# Mutating an antibody Fv against antibiotic biosynthesis monooxygenase

The target is antibiotic biosynthesis monooxygenase from Actinomycetes: MSVIMIAEVAGADATFIDAMRAAGVAEALATRPGFVSHISGAADSGYRVVEVWESREAHQDWVDKVVLPNMPPGAPAPTTEYIDLLMAVPEG

The starting Fv, with each chain numbered sequentially, is: VH: QVQLQQSGAELARPGASVKLSCKASGYTFTIHQIQWLKQRPGQGLEWIGAIQPGNGITKFTQKFKDKATLTADKSSTTAYMQLSSLASEDSAVYYCARWDLELNALDYWGQGTTLTVSS VL: QAVVTQESALTTSPGETVTLTCRSSTGAVISGYHVNWVQEKPDHLFTGLIGGTSNRIPGVPARFSGSLIGDKAALIITGAQTEDEAIYFCALRYGAYWVFGGGTKLTVL

Computed backbone of the complex, before any changes:
């Protein structure tokens, strides 16, 4: 079942995305098996990410293999929540 | 099969510029960095810098910031390094190598391009 | 800037286990340095062996392994073969840039 993944890196700002893009994480995400969509931005509390994935396992594998090894030094562990995807517009 | 095919040997005069190429095949070009290295005779490897071909973002050591320019052409899946204001210390073999994000590895290397700068 | 140090030369015999080491001037080698091991054979033939400290690159023989031992990184060749005679470089990632060691010349005889 597809999931909505909501994550936050506490205290991170727009420079977080600069580090991830320089490492090539965004380009790798676009072709990752099980990836559907990504939006993210800087909130007052931290850098917030919303993604759609075909399964939570596909997102977990992505995090373990690519995201965590390429996090900026000293970045706090992101908080993560999964919600079942019931509706997307556009559907496809 | 992943391959990095580098351009042929170059002979240049001091003060000139040269553009070296690294043709990638066998994988999605835009998702892996291409890194560039220098090896002078009797010396080890020196990291020059890297480019992410998907977005064009580059990084360099301080030594090479004003010497090297890195570009990538997505349509030809080719990375380029231009070296400017050539001097004798630029005579070396230059390598491109692919960075695999999942393995955290410089997994595939080009065959090297020999540059000779002579007056 | 950081300096990466390797043995300049090691000698082993076919069938023996040999360990090459890689030290950082900044202190203990940590997994966040993403240690790489690369083999150079005659006429500038470079082949990646290990990345991410211990990840064997596909196609690399199983006798090659990588790990952290004490405060150093290690490349372990279990049952060295004559074709393993080569120069071996380690590389460490410090934030945005890489530093290579001077290389270890391994002789197998």
């Amino acid at each position: 079942m597809s999931v909505i993944m909501i994550a936050e890196v506490a205290g991170a700002d727009a420079t977080f995305i600069d580090a991830m893009r320089a490492a090539g994480v965004a380009e790798a995400l676009a072709t990752r098996p099980g990836f559907v969509s990504h939006i993210s931005g800087a909130a007052d509390s931290g850098y917030r990410v919303v993604e759609v994935w075909e399964s939570r396992e596909a997102h977990q594998d992505w995090v373990d293999k690519v995201v965590l090894p390429n996090m900026p030094p000293g970045a706090p562990a992101p908080t993560t929540e999964y919600i079942d995807l019931l509706m997307a517009v556009p559907e496809g | 099969q992943v391959q990095l095919q580098q351009s042929g040997a170059e002979l240049a005069r001091p003060g000139a510029s040269v553009k070296l190429s690294c043709k990638a095949s066998g994988y999605t070009f835009t998702i892996h960095q291409i890194q560039w290295l220098k090896q002078r005779p009797g010396q080890g490897l020196e990291w020059i810098g890297a480019i992410q071909p998907g977005n064009g973002i580059t990084k360099f050591t301080q030594k090479f910031k004003d010497k090297a320019t890195l570009t990538a052409d997505k349509s030809s899946t080719t990375a380029y390094m231009q070296l400017s204001s050539l001097a004798s210390e630029d005579s070396a073999v230059y390598y491109c190598a692919r960075w695999d994000l999942e393995l955290n590895a410089l997994d595939y290397w080009g065959q090297g391009t020999t540059l000779t700068v002579s007056s | 800037q950081a300096v990466v140090t390797q043995e300049s030369a090691l000698t082993t015999s076919p069938g023996e286990t040999v360990t090459l080491t890689c030290r950082s001037s900044t202190g203990a080698v940590i997994s966040g340095y993403h240690v790489n091991w690369v083999q150079e054979k005659p006429d500038h033939l470079f082949t990646g062996l290990i990345g991410g400290t211990s990840n064997r690159i596909p196609g690399v023989p199983a006798r090659f392994s990588g790990s952290l031992i004490g405060d150093k990184a290690a490349l372990i060749i279990t049952g060295a073969q004559t074709e393993d005679e080569a120069i071996y470089f380690c590389a460490l990632r410090y934030g945005a840039y890489w530093v290579f060691g001077g290389g270890t010349k391994l002789t197998v005889l």

All structures and binding outcomes here are computed predictions, and none comes from an assay.

## Arginine in place of heavy Trp99

Heavy Trp99 lies in CDR-H3, and its contacts are unknown because the starting design has no reliable pose. Would arginine here be likely to compromise the antibody's hold on the target?

Unlikely; the predicted hold stays about the same. The mutant has no reliable pose either, so there are no contacts to interpret. The parent sequence is unchanged.

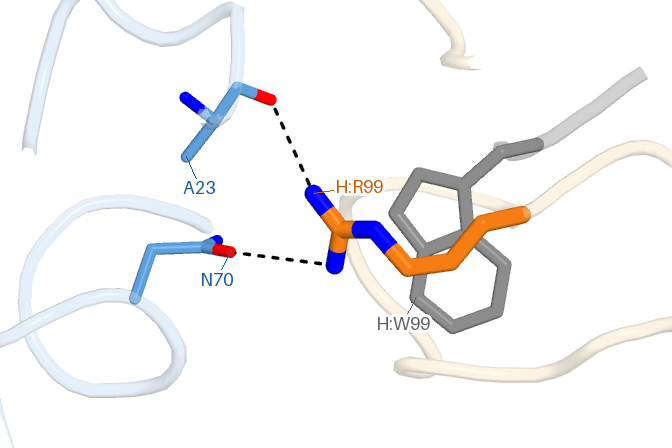
Arginine in place of heavy Trp99 near target Ala23 and Asn70, with the old side chain gray, the new one orange and the target's residues blue. The close-ups each come from a single predicted structure, whose polar contacts are dashed; a bond that most other predictions lack is treated as absent in the text.

## Leucine in place of heavy Asn104

Heavy Asn104, further along CDR-H3, also has no known partner. Does a mutant with leucine here outperform the parent sequence at binding?

Yes, it is predicted to. A credible pose appears, with Leu104 resting against target Pro69. A proline ring offers a nonpolar surface, which leucine probably covers better than the small, polar asparagine. This mutant becomes the parent sequence.

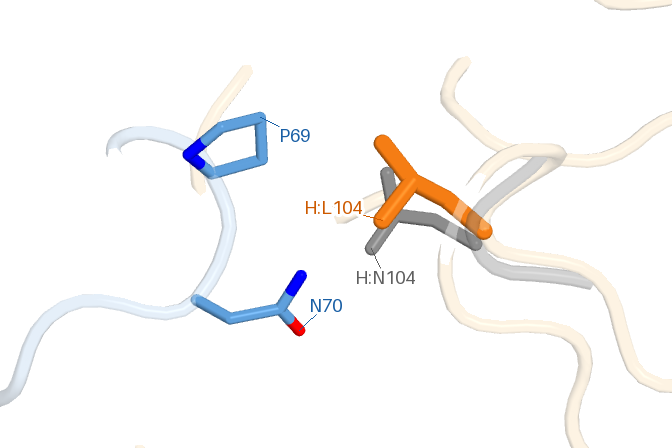
Leucine in place of heavy Asn104, with target Pro69 and Asn70.

## Asparagine in place of heavy Gln33

In CDR-H1, heavy Gln33 hydrogen-bonds to the backbone of target Ala22. Suppose we swap in asparagine. Is that an upgrade for binding?

Yes, a predicted upgrade. Asn33 makes the same bond, so the contacts alone do not explain the gain. Perhaps the shorter side chain holds its amide in position with less flexibility to give up. Asn33 is carried forward.

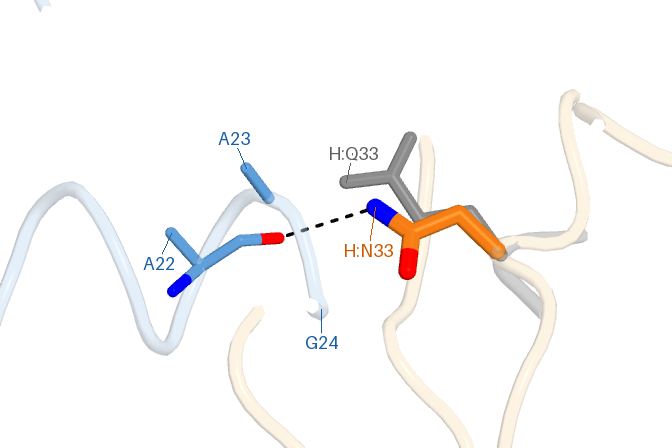
Asparagine in place of heavy Gln33, with target Ala22, Ala23 and Gly24.

## Isoleucine in place of heavy Leu101, glutamine in place of heavy Leu104

Heavy Leu101 in CDR-H3 nestles against target Gly24, Val25, Val66 and Asn70, and its backbone hydrogen-bonds to Asn70. Heavy Leu104 touches target Pro69. If the parent sequence acquires isoleucine at 101 and glutamine at 104, which way does binding move?

Sharply downward, most likely. The mutant cannot be placed on the target with any confidence. Two nonpolar contacts are altered at once, so this result cannot apportion the blame. Both mutations are dropped.

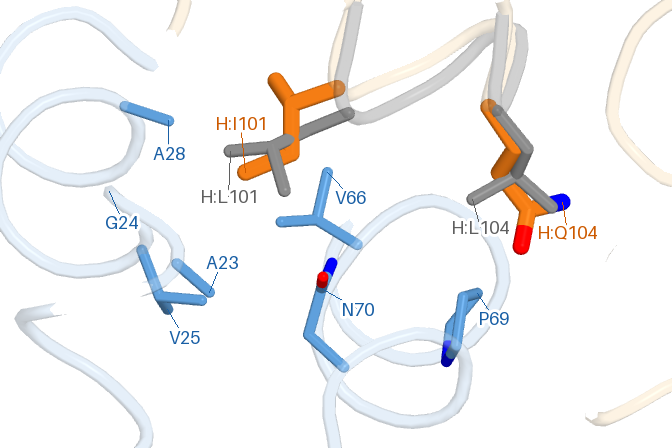
Isoleucine in place of heavy Leu101 and glutamine in place of heavy Leu104, with target residues including Gly24, Val25, Val66, Pro69 and Asn70.

## Glutamine in place of heavy Leu104

Now take one of those mutations alone. Does glutamine in place of heavy Leu104, the neighbor of target Pro69, cost us anything?

Yes, some predicted binding is lost, though the pose survives. Gln104 still meets Pro69, but light His34 loses both its packing on that proline and its hydrogen bond to the proline's backbone. In this setting the amide seems to find no partner to repay the loss of leucine. The milder decline suggests that Ile101 contributed to the double mutant's collapse. Leu104 stays.

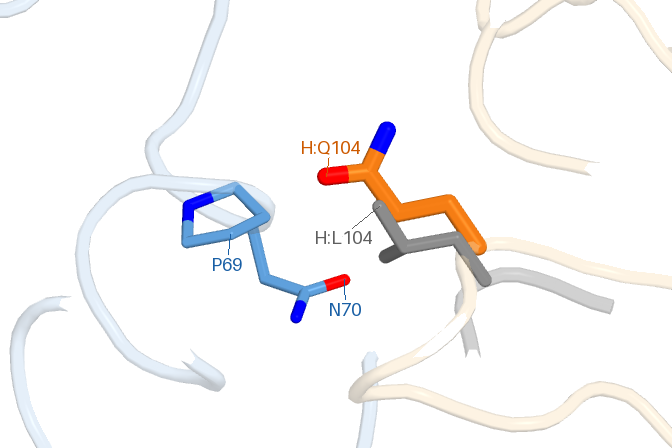
Glutamine in place of heavy Leu104, with target Pro69 and Asn70.

## Valine in place of heavy Leu101

Heavy Leu101 spans target Gly24, Val25, Val66 and Asn70, with its backbone bonded to the last. Would valine be likely to weaken the hold?

Yes, and severely in the prediction, which no longer settles on a pose. Valine is just as nonpolar in character but is a carbon shorter, so it may fail to bridge these two stretches of the target. Leucine remains.

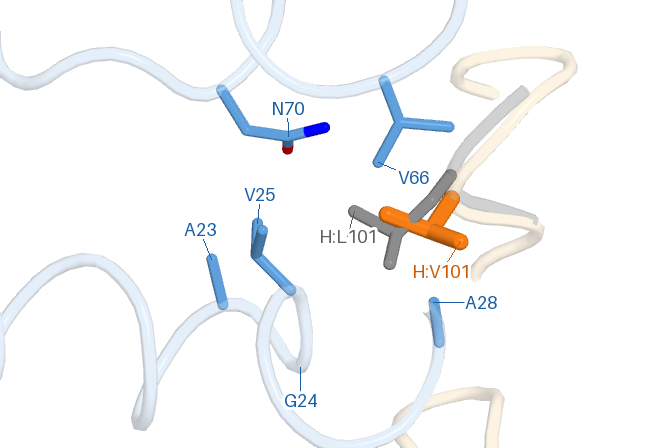
Valine in place of heavy Leu101, with target residues including Gly24, Val25, Val66 and Asn70.

## Arginine in place of heavy Trp99, glutamine in place of heavy Leu104

In the parent sequence, heavy Trp99 only grazes target Asn70, while heavy Leu104 lies against Pro69. Does a mutant with arginine at 99 and glutamine at 104 outperform it?

Yes, by prediction it does. Arg99 hydrogen-bonds to target Asn70 and the backbone of Ala23. Gln104 keeps the Pro69 contact and also bonds to Asn70. Heavy Glu102 gains a contact with target Val66, while heavy Ile31 leaves target Thr31 and heavy Leu101 leaves target Val25.

Glutamine alone was a setback in this same parent, so arginine evidently changes its value, perhaps by organizing a polar network around Asn70. Arginine alone was tried only before there was a pose, so its separate worth here is unknown. Both mutations are carried forward.

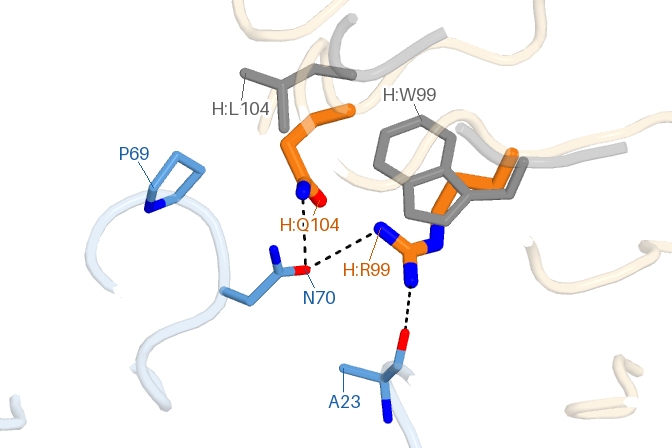
Arginine in place of heavy Trp99 and glutamine in place of heavy Leu104, with target Ala23, Pro69 and Asn70.

## Methionine in place of heavy Glu102

Heavy Glu102 in CDR-H3 forms a salt bridge with target Arg32 and leans on Lys65 and Val66. Suppose we put methionine there. Is that an upgrade?

No, it is a large predicted downgrade, leaving no trustworthy pose. Methionine has comparable reach but no charge, which points to the salt bridge as an anchor. The parent sequence keeps Glu102.

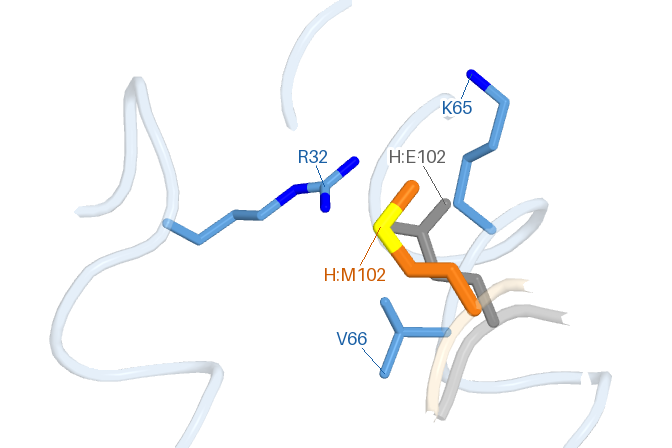
Methionine in place of heavy Glu102, with target Arg32, Lys65 and Val66.

## Serine in place of light Val29

Light Val29, in CDR-L1, makes no lasting contact with the target. If it becomes serine, which way does binding move?

Upward, most likely. Ser29 does not engage the target either, yet contacts appear elsewhere. Heavy Gln52 meets target Ala22, light Arg93 hydrogen-bonds to the backbone of target Pro69, and light Tyr94 settles on target Pro73. The effect seems indirect, possibly a shift in how the light-chain loops sit. Ser29 joins the parent sequence.

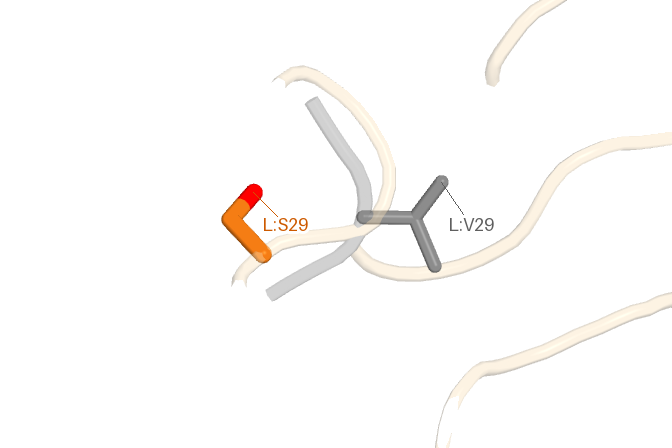
Serine in place of light Val29, with no target residue close enough to be drawn.

## Valine in place of light His34

Light His34, also in CDR-L1, touches target Pro69. Does valine here cost us anything?

No, predicted binding holds. Val34 has no persistent target contact, while heavy Leu101 picks up packing against target Asn70. The histidine's contact may be dispensable because other residues also engage Pro69. With nothing gained overall, His34 stays.

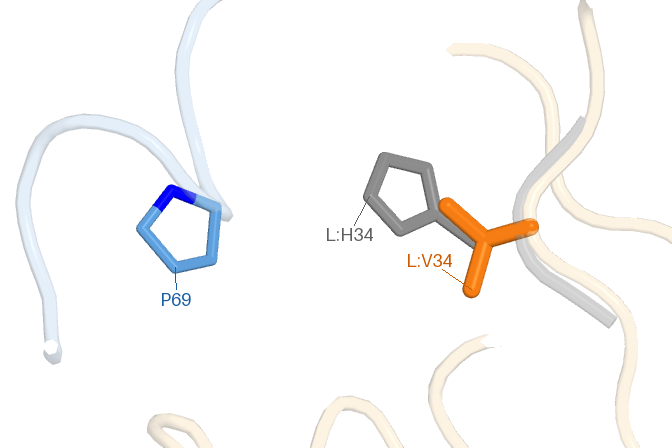
Valine in place of light His34, with target Pro69.

## Aspartate in place of heavy Gln52

Heavy Gln52 in CDR-H2 lies across target Ala22, Gly24 and Glu27. Would aspartate be likely to compromise the hold?

Yes, the predicted hold suffers badly and the pose becomes uncertain. Aspartate shortens the side chain and brings a negative charge toward Glu27, so repulsion and lost packing are both plausible causes. Gln52 is retained.

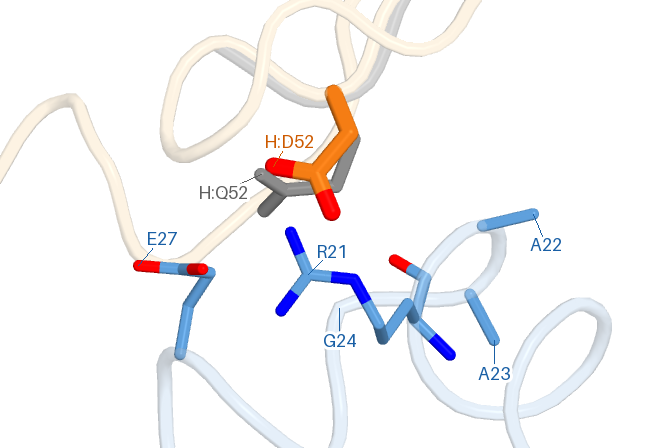
Aspartate in place of heavy Gln52, laid onto the parent's pose, with target residues including Ala22, Gly24 and Glu27.

## Glutamate in place of heavy Asn55, isoleucine in place of heavy Leu101

Heavy Asn55 in CDR-H2 hydrogen-bonds to the backbone of target Arg21. Heavy Leu101 now touches target Gly24 and Val66 and keeps its backbone bond to Asn70. Does a mutant with glutamate at 55 and isoleucine at 101 outperform the parent sequence?

No, they are predicted to perform alike. Glu55 trades the backbone bond for a salt bridge with Arg21, but it also presses against the like-charged target Glu27, which heavy Ile31 no longer touches. Ile101 preserves leucine's contacts and adds target Val25.

Isoleucine can therefore fit in this setting, so branching near the backbone cannot by itself explain the earlier failures at 101. Gains and losses may cancel here, but the two mutations cannot be judged separately. Neither is kept.

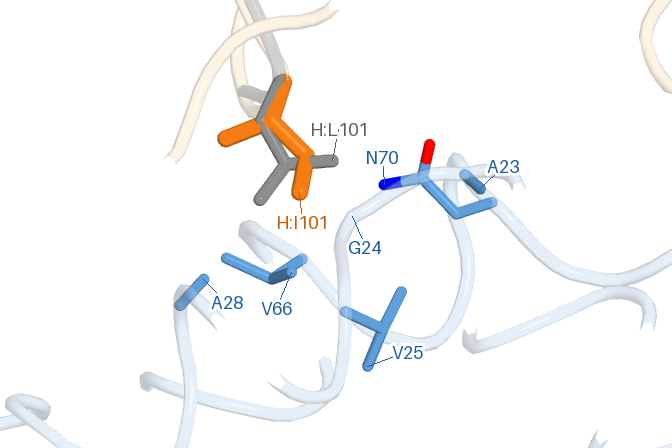
Isoleucine in place of heavy Leu101, with target residues including Gly24, Val25, Val66 and Asn70.

## Phenylalanine in place of heavy Leu101, leucine in place of light Tyr94

Heavy Leu101 sits between target Gly24 and Val66, and light Tyr94 in CDR-L3 rests on target Pro73. Suppose we install phenylalanine at the first and leucine at the second. Is that an upgrade?

No, the prediction is a steep downgrade with no dependable pose. Phenylalanine may be too bulky for its niche, and leucine lacks the aromatic face that suits a proline ring. Either or both could be responsible, and both are discarded.

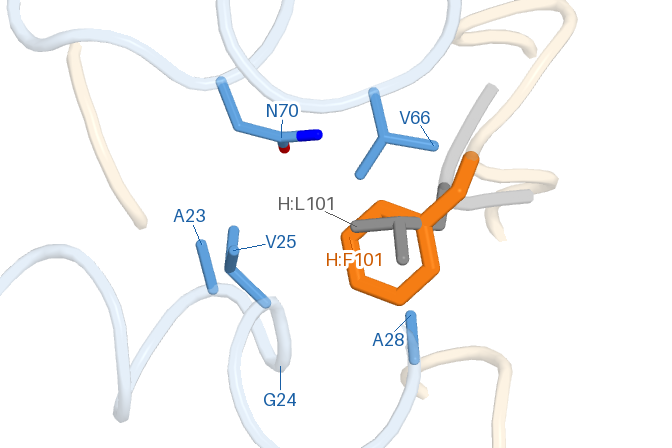
Phenylalanine in place of heavy Leu101, with target residues including Gly24, Val25, Val66 and Asn70.

## Aspartate in place of heavy Glu102

Heavy Glu102 pairs with target Arg32 while touching Lys65 and Val66. If it becomes aspartate, which way does binding move?

Downward, most likely. Asp102 keeps the salt bridge but loses both packing contacts. Heavy Leu101 also loses target Gly24 and its backbone bond to Asn70, and heavy Gln52 loses target Ala22. The shorter side chain may tug the loop out of position to reach Arg32. Taken with the methionine mutant, this suggests that both charge and length matter. Glu102 stays.

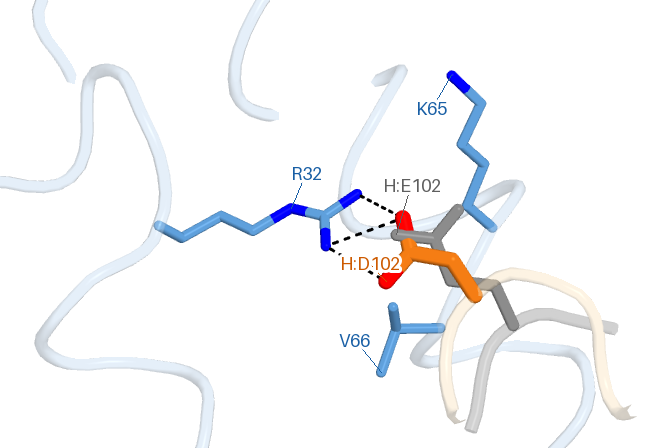
Aspartate in place of heavy Glu102, with target Arg32, Lys65 and Val66.

## Glutamate in place of heavy Asp107

Heavy Asp107, at the base of CDR-H3, has no regular contact with the target. Does glutamate cost us anything here?

No, computed binding is about level. Glu107 also stays clear of the target, and with the charge preserved the extra carbon probably matters little. The parent sequence is unchanged.

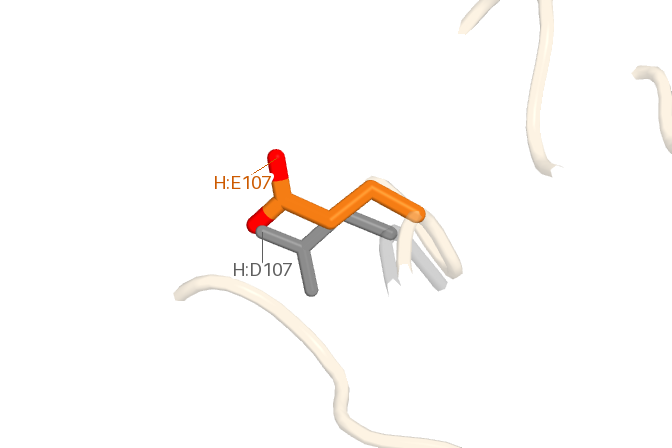
Glutamate in place of heavy Asp107, with no target residue near enough to be drawn.

## Proline in place of heavy Ile57, alanine in place of light Gly95

Heavy Ile57 in CDR-H2 covers target Arg21 and Ala22, and light Gly95 in CDR-L3 just brushes target Pro73. Would proline at 57 and alanine at 95 be likely to compromise the hold?

Yes, the predicted hold weakens. Ala95 gains packing on Pro73, but Pro57 reaches only Ala22, and heavy Gln52 loses target Glu27. The thinner CDR-H2 contact may outweigh the gain, though neither mutation is tested alone. Neither is carried forward.

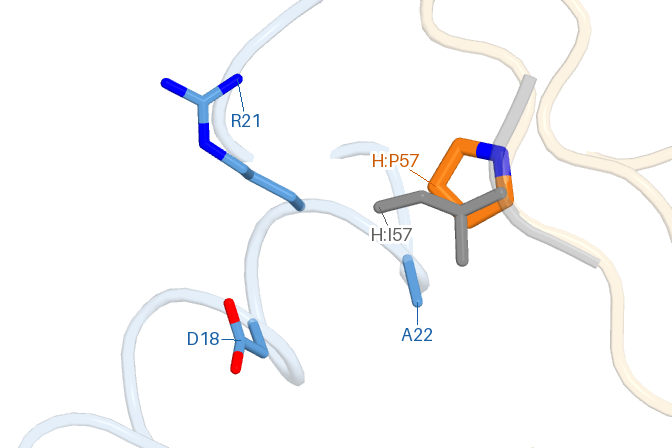
Proline in place of heavy Ile57, with target Asp18, Arg21 and Ala22.

## Alanine in place of heavy Gln104

Heavy Gln104 touches target Pro69 and hydrogen-bonds to Asn70. Does an alanine mutant outperform the parent sequence?

No, it is predicted to underperform. Ala104 still touches Pro69 but cannot make the side-chain bond to Asn70. Heavy Arg99 loses its bond to target Ala23 and light His34 slips off Pro69, although heavy Leu101 regains target Val25. This supports the idea that Arg99 and Gln104 steady each other. Gln104 stays.

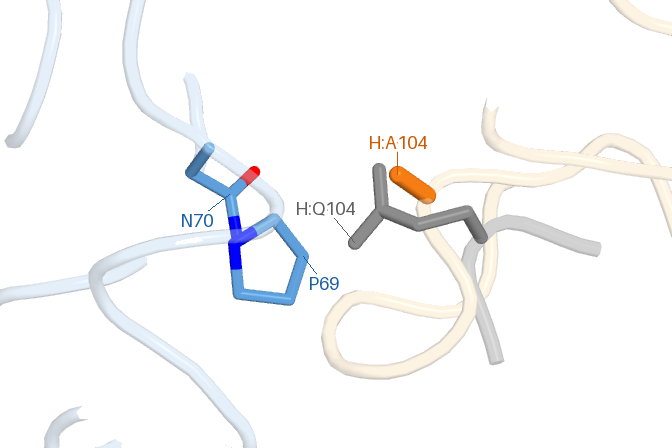
Alanine in place of heavy Gln104, with target Pro69 and Asn70.

## What the predictions favor against this target

The best design overall carries heavy Asn33, Arg99 and Gln104, along with light Ser29. It has a confidently modelled interface and is predicted to bind far better than the starting Fv.

Its sequence is: VH: QVQLQQSGAELARPGASVKLSCKASGYTFTIHNIQWLKQRPGQGLEWIGAIQPGNGITKFTQKFKDKATLTADKSSTTAYMQLSSLASEDSAVYYCARRDLELQALDYWGQGTTLTVSS VL: QAVVTQESALTTSPGETVTLTCRSSTGASISGYHVNWVQEKPDHLFTGLIGGTSNRIPGVPARFSGSLIGDKAALIITGAQTEDEAIYFCALRYGAYWVFGGGTKLTVL

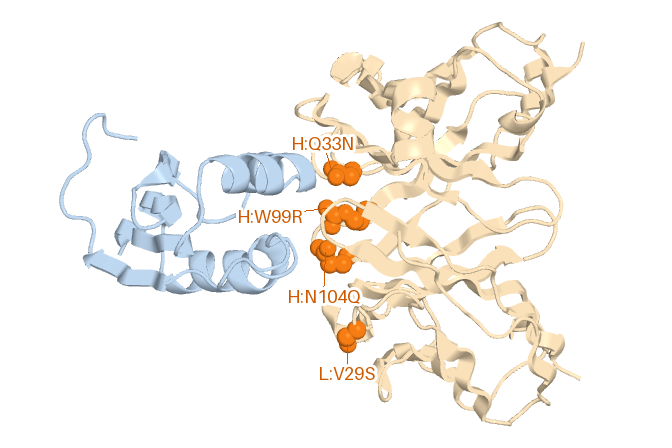
The whole final complex, with the target pale blue, the binder pale orange and the side chains that differ from the start as orange spheres.

The predictions favor a CDR-H3 that bridges the target's stretches around Gly24 and Asn70. Heavy 101 suits a medium-sized aliphatic side chain against target Gly24 and Val66: leucine is the dependable choice, and isoleucine is tolerated in one combination. Heavy 102 calls for glutamate, with the charge to pair with target Arg32 and the length to pack on Lys65 and Val66. Arginine at heavy 99 and glutamine at heavy 104 are favored together, both bonding to target Asn70.

Along the target's Arg21 to Ala28 stretch, the modelled interface uses neutral amides at heavy 33, 52 and 55 and nonpolar isoleucines at heavy 31 and 57. Light Arg93 and Tyr94 engage target Pro69 and Pro73, helped indirectly, it seems, by serine at light 29. Light 34 and heavy 107 each tolerate the one substitution tried.

The predictions argue against shrinking heavy 101, 102 or 104, removing the charge at heavy 102, and placing aspartate at heavy 52 beside target Glu27. They also caution against judging a mutation apart from its neighbors, since glutamine at heavy 104 is a liability with Trp99 and part of the best design with Arg99.